# A nanobody against a Schlafen AlbA-2 domain protein

The starting design was a 117-residue nanobody with no well-defined position on its target, a Schlafen AlbA-2 domain-containing protein from Candidatus Desantisbacteria, possibly represented by just one domain. Nothing was tested at the bench: all structures and effects on binding were computed.

Target sequence: MFLLANQEDLEKLLTELKVLSKETEWVEFKVDHYDPQEIGEYISALSNSACLHHKEKGYLVFGIEDKTHNVMGTHIKPKQKKVRGEELEHWLARQLNPRIDFVIHEFPYSGQKKRQSISKTKGLMIAIIRN

Starting nanobody: QVQLVESGGGLVQPGGSLRLSCAASRSTSSFLYTGWYRQAPGKERESVASHNDEGNALYADSVKGRFTISRDNAKNTVYLQMNSLKPEDTAVYYCTTRAYGERPDSWGQGTQVTVSS

Modelled complex:
């Protein structure tokens, strides 16, 4: 996974994740919920669930409604969000014990349809978690 | 656990307006997020509008521009102002919230909104 993320690759990944069963245990969808402690707990749980199901990666996605998979967007900004003065992404990396490798991407998602020139673009966040 | 009680639902004609209220049993200023969901018969429950703890609002595309979420912390109440109502807005509307560090999310019992001639 690369930090200069190809937007097309991330949009393709999201499309693949959205067609999975709503009960897929290594993928979690949230809309705009960003309690830092809870994010850390999700990362840990998804790492464990990916391992249990023999997946190389778990996924935490913000901006998607978990029941309908409707694209809502999110205002979460991990690189701007602070926890007691520390950037959220750095804070999470320090708090996870044992250490869990993860990468966070922020990317736009348009969801264009064949017959429409453009849908509204929504900002999304995905954390990709290596088990 | 936060107790939530919705009110303000009812029967309204297309093009009309309603304001839903959600009274919380404790201070809304401590909420991580607050949201409104709706469920029409035979459909999955869907998110309609939400506020996060930074005051940002999100709306489903189907209601954007017509609905407004707000809250009044002095009254521990969250509102959903619904304008330009359409028959497809007919549903039971639920409010939900999460206080920081608490689980699970709290839900109200719902209030029926019916948009019909």
């Amino acid at each position: 996974m690369f930090l200069l993320a190809n937007q097309e690759d991330l949009e393709k990944l999201l499309t693949e994740l959205k067609v999975l069963s709503k009960e897929t245990e290594w993928v979690e969808f949230k809309v705009d919920h960003y309690d830092p402690q809870e994010i850390g707990e999700y990362i840990s749980a998804l790492s464990n669930s990916a391992c249990l199901h023999h997946k190389e990666k778990g996924y935490l996605v913000f901006g998607i409604e978990d029941k309908t998979h409707n694209v809502m967007g999110t205002h979460i900004k991990p690189k701007q969000k602070k926890v007691r003065g520390e950037e959220l992404e750095h804070w999470l990396a320090r708090q996870l014990n044992p250490r869990i490798d993860f990468v966070i991407h922020e990317f736009p998602y348009s969801g264009q349809k064949k017959r429409q020139s453009i849908s509204k673009t929504k900002g999304l966040m995905i954390a990709i978690i290596r088990n | 656990q936060v107790q939530l009680v919705e009110s303000g639902g009812g029967l309204v004609q297309p093009g009309g307006s309603l304001r839903l209220s959600c009274a919380a049993s404790r201070s809304t200023s401590s909420f991580l997020y607050t949201g409104w969901y709706r469920q029409a018969p035979g459909k999955e429950r869907e998110s309609v509008a939400s506020h996060n703890d930074e005051g940002n609002a999100l709306y489903a595309d189907s209601v954007k521009g017509r609905f407004t979420i707000s809250r009044d912390n002095a009254k521990n109440t969250v509102y959903l102002q619904m304008n330009s109502l359409k028959p497809e807005d007919t549903a039971v509307y639920y409010c939900t919230t999460r206080a920081y560090g608490e689980r699970p999310d709290s839900w109200g019992q719902g209030t029926q909104v019916t948009v019909s001639s």

Numbering runs sequentially along each chain, without an antibody scheme. Each variant was made from, and compared with, the parent sequence, meaning the best design up to that point.

## Across the binding loops

Changing the binder's asparagine 56 to threonine in CDR2 and proline 104 to arginine in CDR3 was computed to be unfavorable. Neither parent nor variant docked reliably, so contacts offered no explanation.

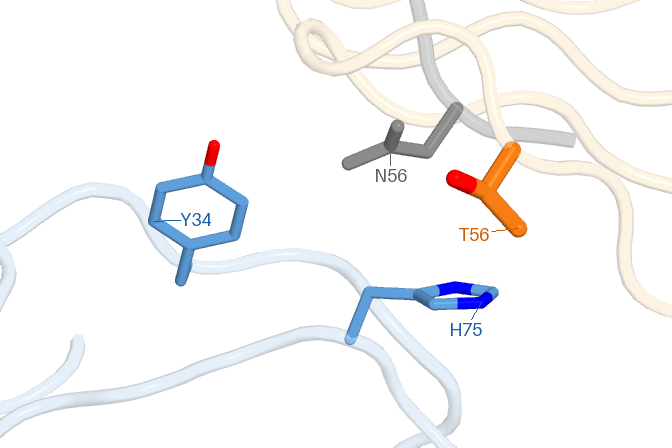
Asparagine 56 to threonine with target Tyr34 and His75; in close-ups, old side chains are gray, new ones orange and target residues blue. Dashes in these pictures mark polar contacts in a single prediction; the discussion ignores those that don't recur across predictions.

The calculation disfavored leucine 58 to asparagine (CDR2) with arginine 98 to glutamine (CDR3). This removed a hydrophobic group and a positive charge, and placement remained uncertain.

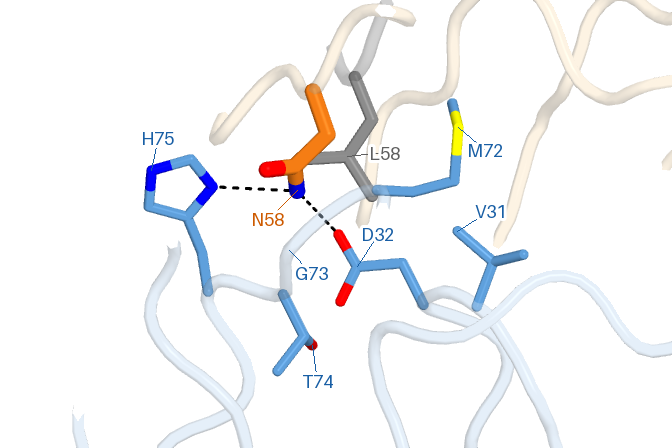
Leucine 58 to asparagine with target Val31, Asp32 and Met72 through His75.

Leucine 32 to glutamine (CDR1) with tyrosine 59 to leucine (CDR2) was expected to leave affinity about unchanged. The variant did adopt a pose: Gln32 rested against target His33 and hydrogen-bonded to the backbone of target Tyr34, while Leu59 grazed target Met72. Neither substitution was kept.

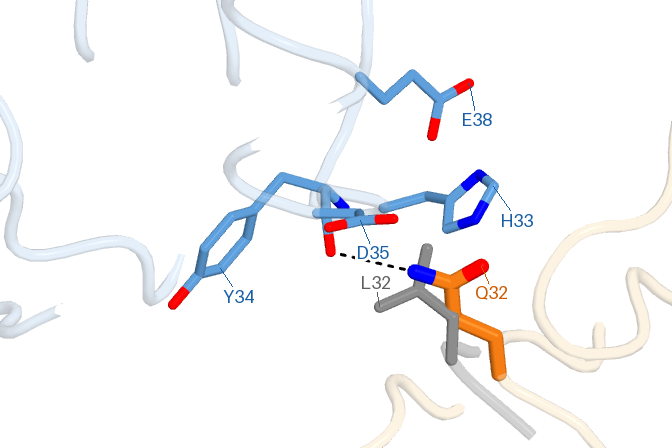
Leucine 32 to glutamine with target His33, Tyr34, Asp35 and Glu38.

Arginine 103 to tyrosine, alone in CDR3, was expected to reduce affinity. The loss of charge may have mattered, but there was no dependable pose to show how.

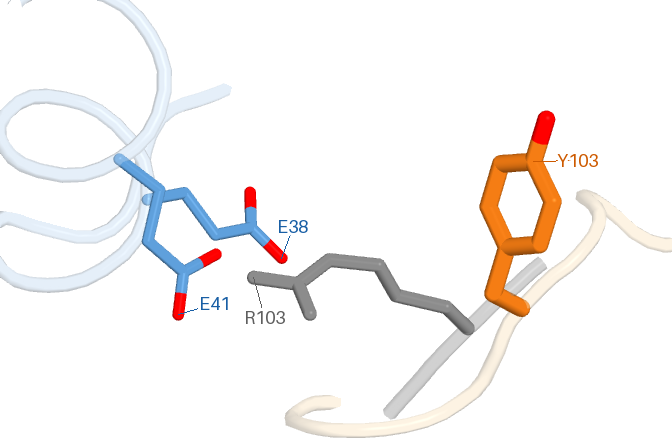
Arginine 103 to tyrosine with target Glu38 and Glu41.

Tyrosine 33 to arginine (CDR1) with arginine 98 to glutamate was computed to be unfavorable. The binder again found no settled position, leaving the cause unknown and the starting design still the parent sequence.

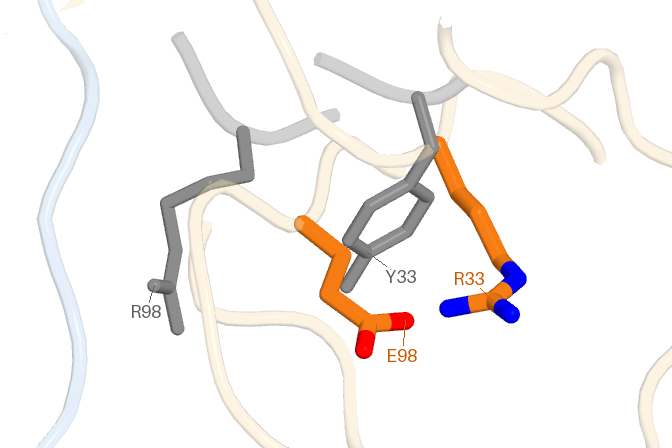
Tyrosine 33 to arginine and arginine 98 to glutamate, with the old binder laid onto the new pose and no target residue close enough to draw.

## Around CDR2

Asparagine 52 to aspartate with asparagine 56 to glutamate was favored by the calculation. The previously unplaced binder now docked with both new residues against target His75. Glu56 also hydrogen-bonded to that histidine and formed a salt bridge with target Lys77. Carboxylates plausibly suited a loop offering a hydrogen-bond donor and a positive charge, though the two substitutions were not separated. Both entered the parent sequence.

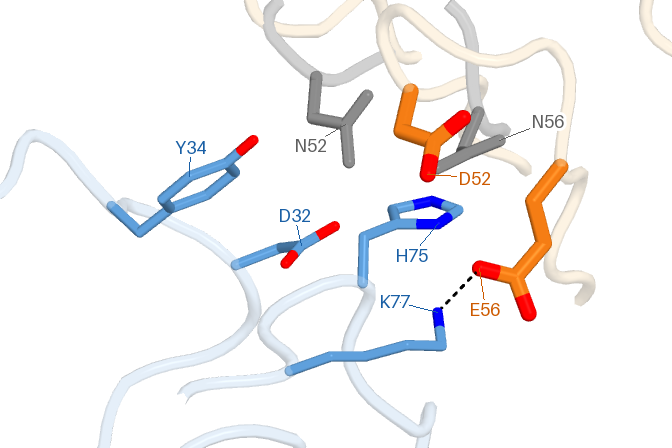
Asparagine 52 to aspartate and asparagine 56 to glutamate with target Asp32, Tyr34, His75 and Lys77.

Leucine 58 to phenylalanine with aspartate 105 to phenylalanine (CDR3) was expected to reduce affinity sharply. Leu58 had lain against target Gly73, Thr74 and His75, whereas Asp105 had no consistent partner. The variant no longer docked reliably. An aromatic ring may have fitted the leucine's site poorly, but either substitution could have been responsible.

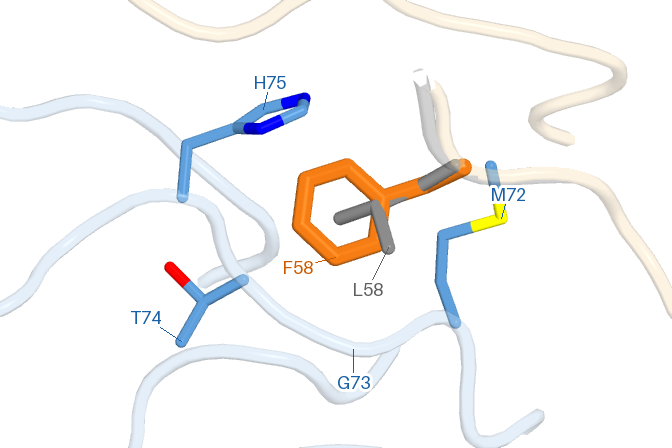
Leucine 58 to phenylalanine, laid onto the earlier pose, with target Met72 through His75.

## Around CDR1

Leucine 32 to glutamine, this time alone, was expected to enhance affinity. Leu32 had leaned on target Tyr34, while Gln32 only brushed target His33, so the contacts did not explain the gain. Gln32 was carried forward.

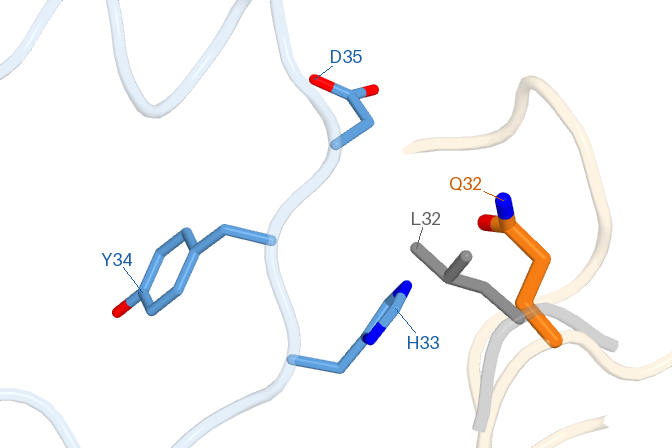
Leucine 32 to glutamine with target His33, Tyr34 and Asp35.

Tyrosine 33 to serine with threonine 34 to methionine was computed to be favorable. The binder's Tyr33 had sat against target His33 and His75. Ser33 kept the His75 contact and hydrogen-bonded to target Asp32 and His33, reaching the latter through its own backbone as well. Binder position 34 had no lasting contact before or after.

Elsewhere, binder Lys64 gained a hydrogen bond to the backbone of target Ser119, and binder Arg98 came against target His33. The small serine may have let the loop approach more closely, although an indirect contribution from Met34 remained possible. Both joined the parent sequence.

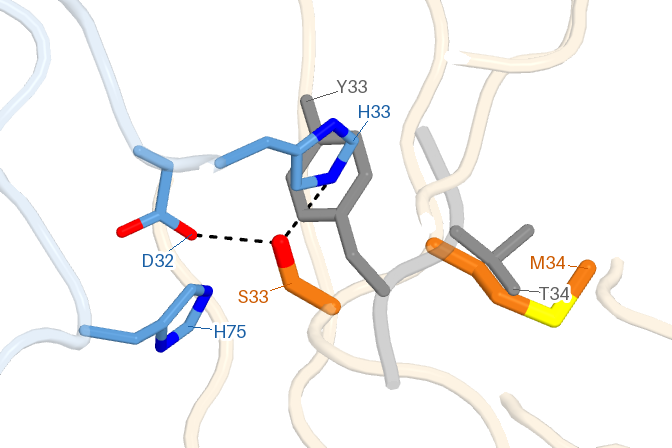
Tyrosine 33 to serine and threonine 34 to methionine with target Asp32, His33 and His75.

The calculation strongly disfavored returning serine 33 to tyrosine while changing leucine 58 to threonine. Both original residues had touched target His75, and without them the binder's placement became uncertain. The serine's hydrogen bonds and the leucine's packing were disturbed together, so their shares could not be assigned.

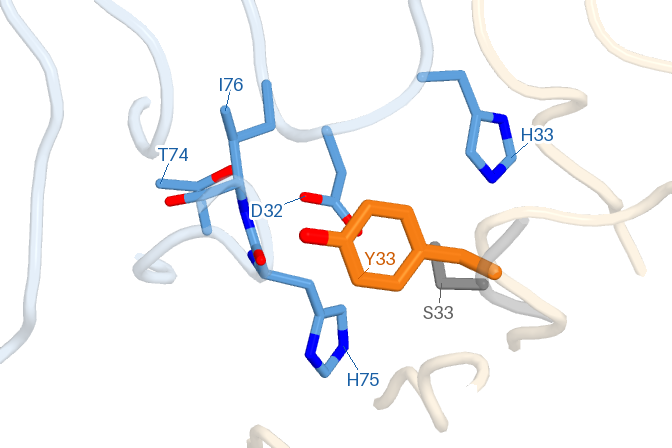
Serine 33 to tyrosine, laid onto the earlier pose, with target Asp32, His33, Thr74, His75 and Ile76.

## CDR3 and the neighboring loops

Arginine 98 to serine with aspartate 105 to phenylalanine was computed to be highly unfavorable. In the parent sequence, both original residues had contacted target His33, Asp105 with a hydrogen bond, and Arg98 had formed a salt bridge with target Glu38. Ser98 only skimmed target Tyr34, and Phe105 made glancing contact with target Asp32 and His33.

Binder Gln32 also lost the hydrogen bond it had by then made to the target's Tyr34 backbone. Binder Ser33 lost its bond to target Asp32 and its backbone bond to target His33. The two loops therefore appeared to support each other.

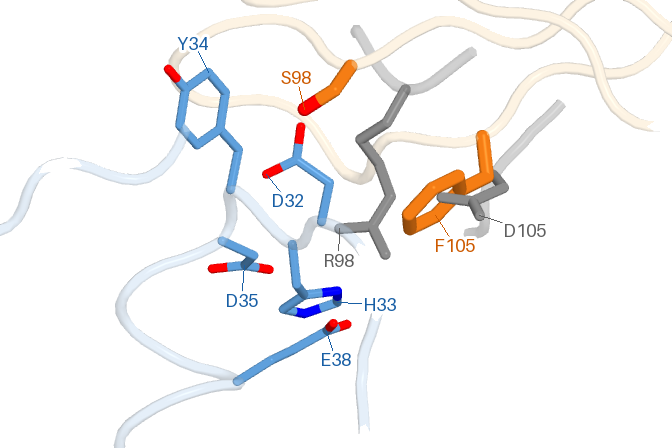
Arginine 98 to serine and aspartate 105 to phenylalanine with target Asp32 through Asp35 and Glu38.

A large drop in affinity was expected from reverting serine 33 to tyrosine and aspartate 52 to asparagine. Tyr33 met target His33 without the serine's hydrogen bonds, and Asn52 made only faint contact with target Asp32 and His75, where Asp52 had hydrogen-bonded to His75. Binder Ser50 and Glu56 lost their bonds to that histidine too, and binder Asp105 stopped packing against target His33. A new contact between binder Leu58 and target Asp32 evidently did not compensate.

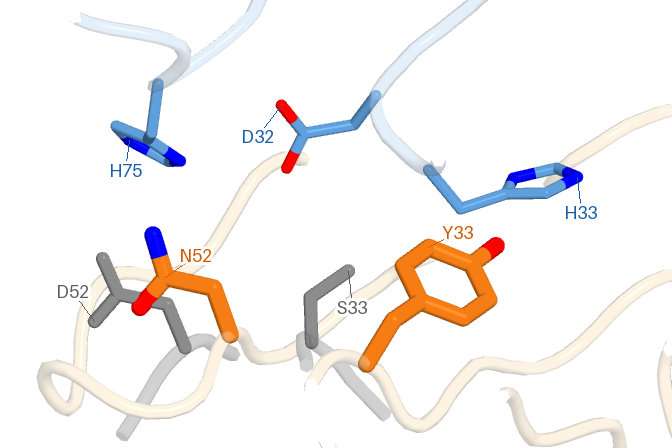
Serine 33 to tyrosine and aspartate 52 to asparagine with target Asp32, His33 and His75.

Glutamate 102 to serine in CDR3 was strongly disfavored by the calculation. Glu102 had no regular target partner, and Ser102 actually gained a backbone hydrogen bond to target Asp35. However, the same three CDR1 hydrogen bonds disappeared as with the substitutions at 98 and 105. Glu102 may have helped hold the loops in register without touching the target.

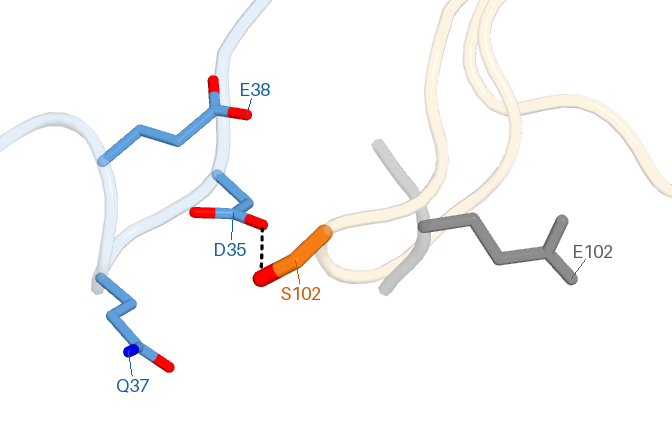
Glutamate 102 to serine with target Asp35, Gln37 and Glu38.

Leucine 58 to aspartate with arginine 103 to tyrosine was expected to reduce affinity greatly. Arg103 had formed salt bridges with target Asp35 and Glu41 while lying against Glu38, and Leu58 had covered target Gly73 through His75. The variant had no stable placement. Tyrosine cannot balance an acidic patch, which may also explain its earlier result alone, but a charge at position 58 could have added to the cost.

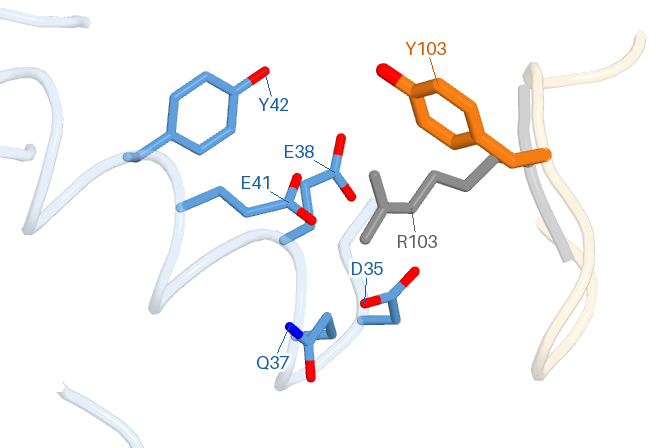
Arginine 103 to tyrosine, laid onto the earlier pose, with target Asp35, Gln37, Glu38, Glu41 and Tyr42.

## The flanks of CDR2 and CDR1

Tyrosine 59 to valine was computed to be very unfavorable. Its backbone hydrogen bond to target Lys122 survived, and binder Ser50 gained packing against target His75. Yet binder Ser33 lost its bond to target Asp32, its backbone bond to target His33 and its contact with His75. The effect seemed indirect and may have depended on this pose, since leucine at 59 had appeared in a neutral pair on the undocked starting design.

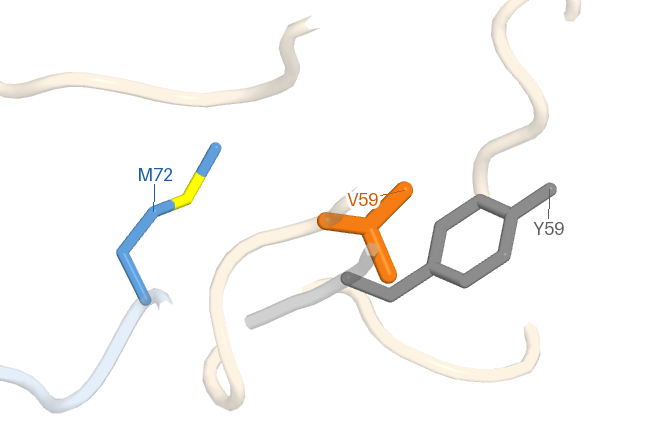
Tyrosine 59 to valine with target Met72.

Threonine 28 to isoleucine in CDR1 was computed to be roughly neutral. Neither side chain engaged the target consistently, and the parent sequence was retained.

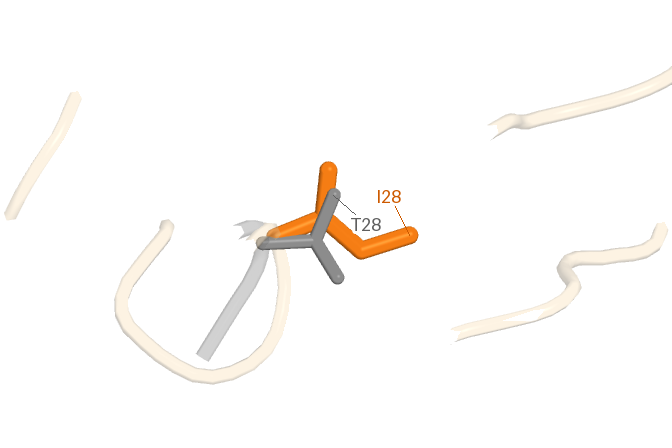
Threonine 28 to isoleucine, with no target residue close enough to draw.

## What this target wants from a binder

The best design carried Gln32, Ser33, Met34, Asp52 and Glu56. The calculation favored it far above the start, with moderate confidence in the interface.

Final nanobody: QVQLVESGGGLVQPGGSLRLSCAASRSTSSFQSMGWYRQAPGKERESVASHDDEGEALYADSVKGRFTISRDNAKNTVYLQMNSLKPEDTAVYYCTTRAYGERPDSWGQGTQVTVSS

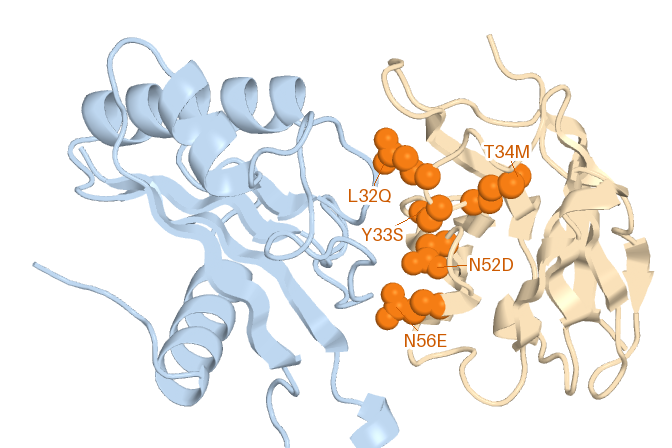
The final complex, with the target pale blue, the binder pale orange and side chains that differ from the start as orange spheres.

The predictions favored a largely polar interface built around the target's two loop histidines. At His75, they favored hydrogen-bonding partners in binder Ser50, Asp52 and Glu56, with Glu56 also reaching target Lys77 and Leu58 supplying hydrophobic packing. At target Asp32, His33 and Tyr34, they favored a small serine at binder position 33, supported by Gln32 and Asp105. The target's acidic Asp35, Glu38 and Glu41 were matched by binder Arg98 and Arg103. The nanobody framework extended the interface, with Glu44, Ser47, Asp61 and Lys64 meeting target Lys67, Met72, Lys122 and Ser119, respectively.

The predictions argued against removing either arginine, replacing Leu58, restoring bulk at 33 or putting phenylalanine at 105, although most of that evidence came from paired substitutions. Single substitutions supported keeping binder Glu102 and Tyr59, whose replacement disrupted hydrogen bonds elsewhere in the interface.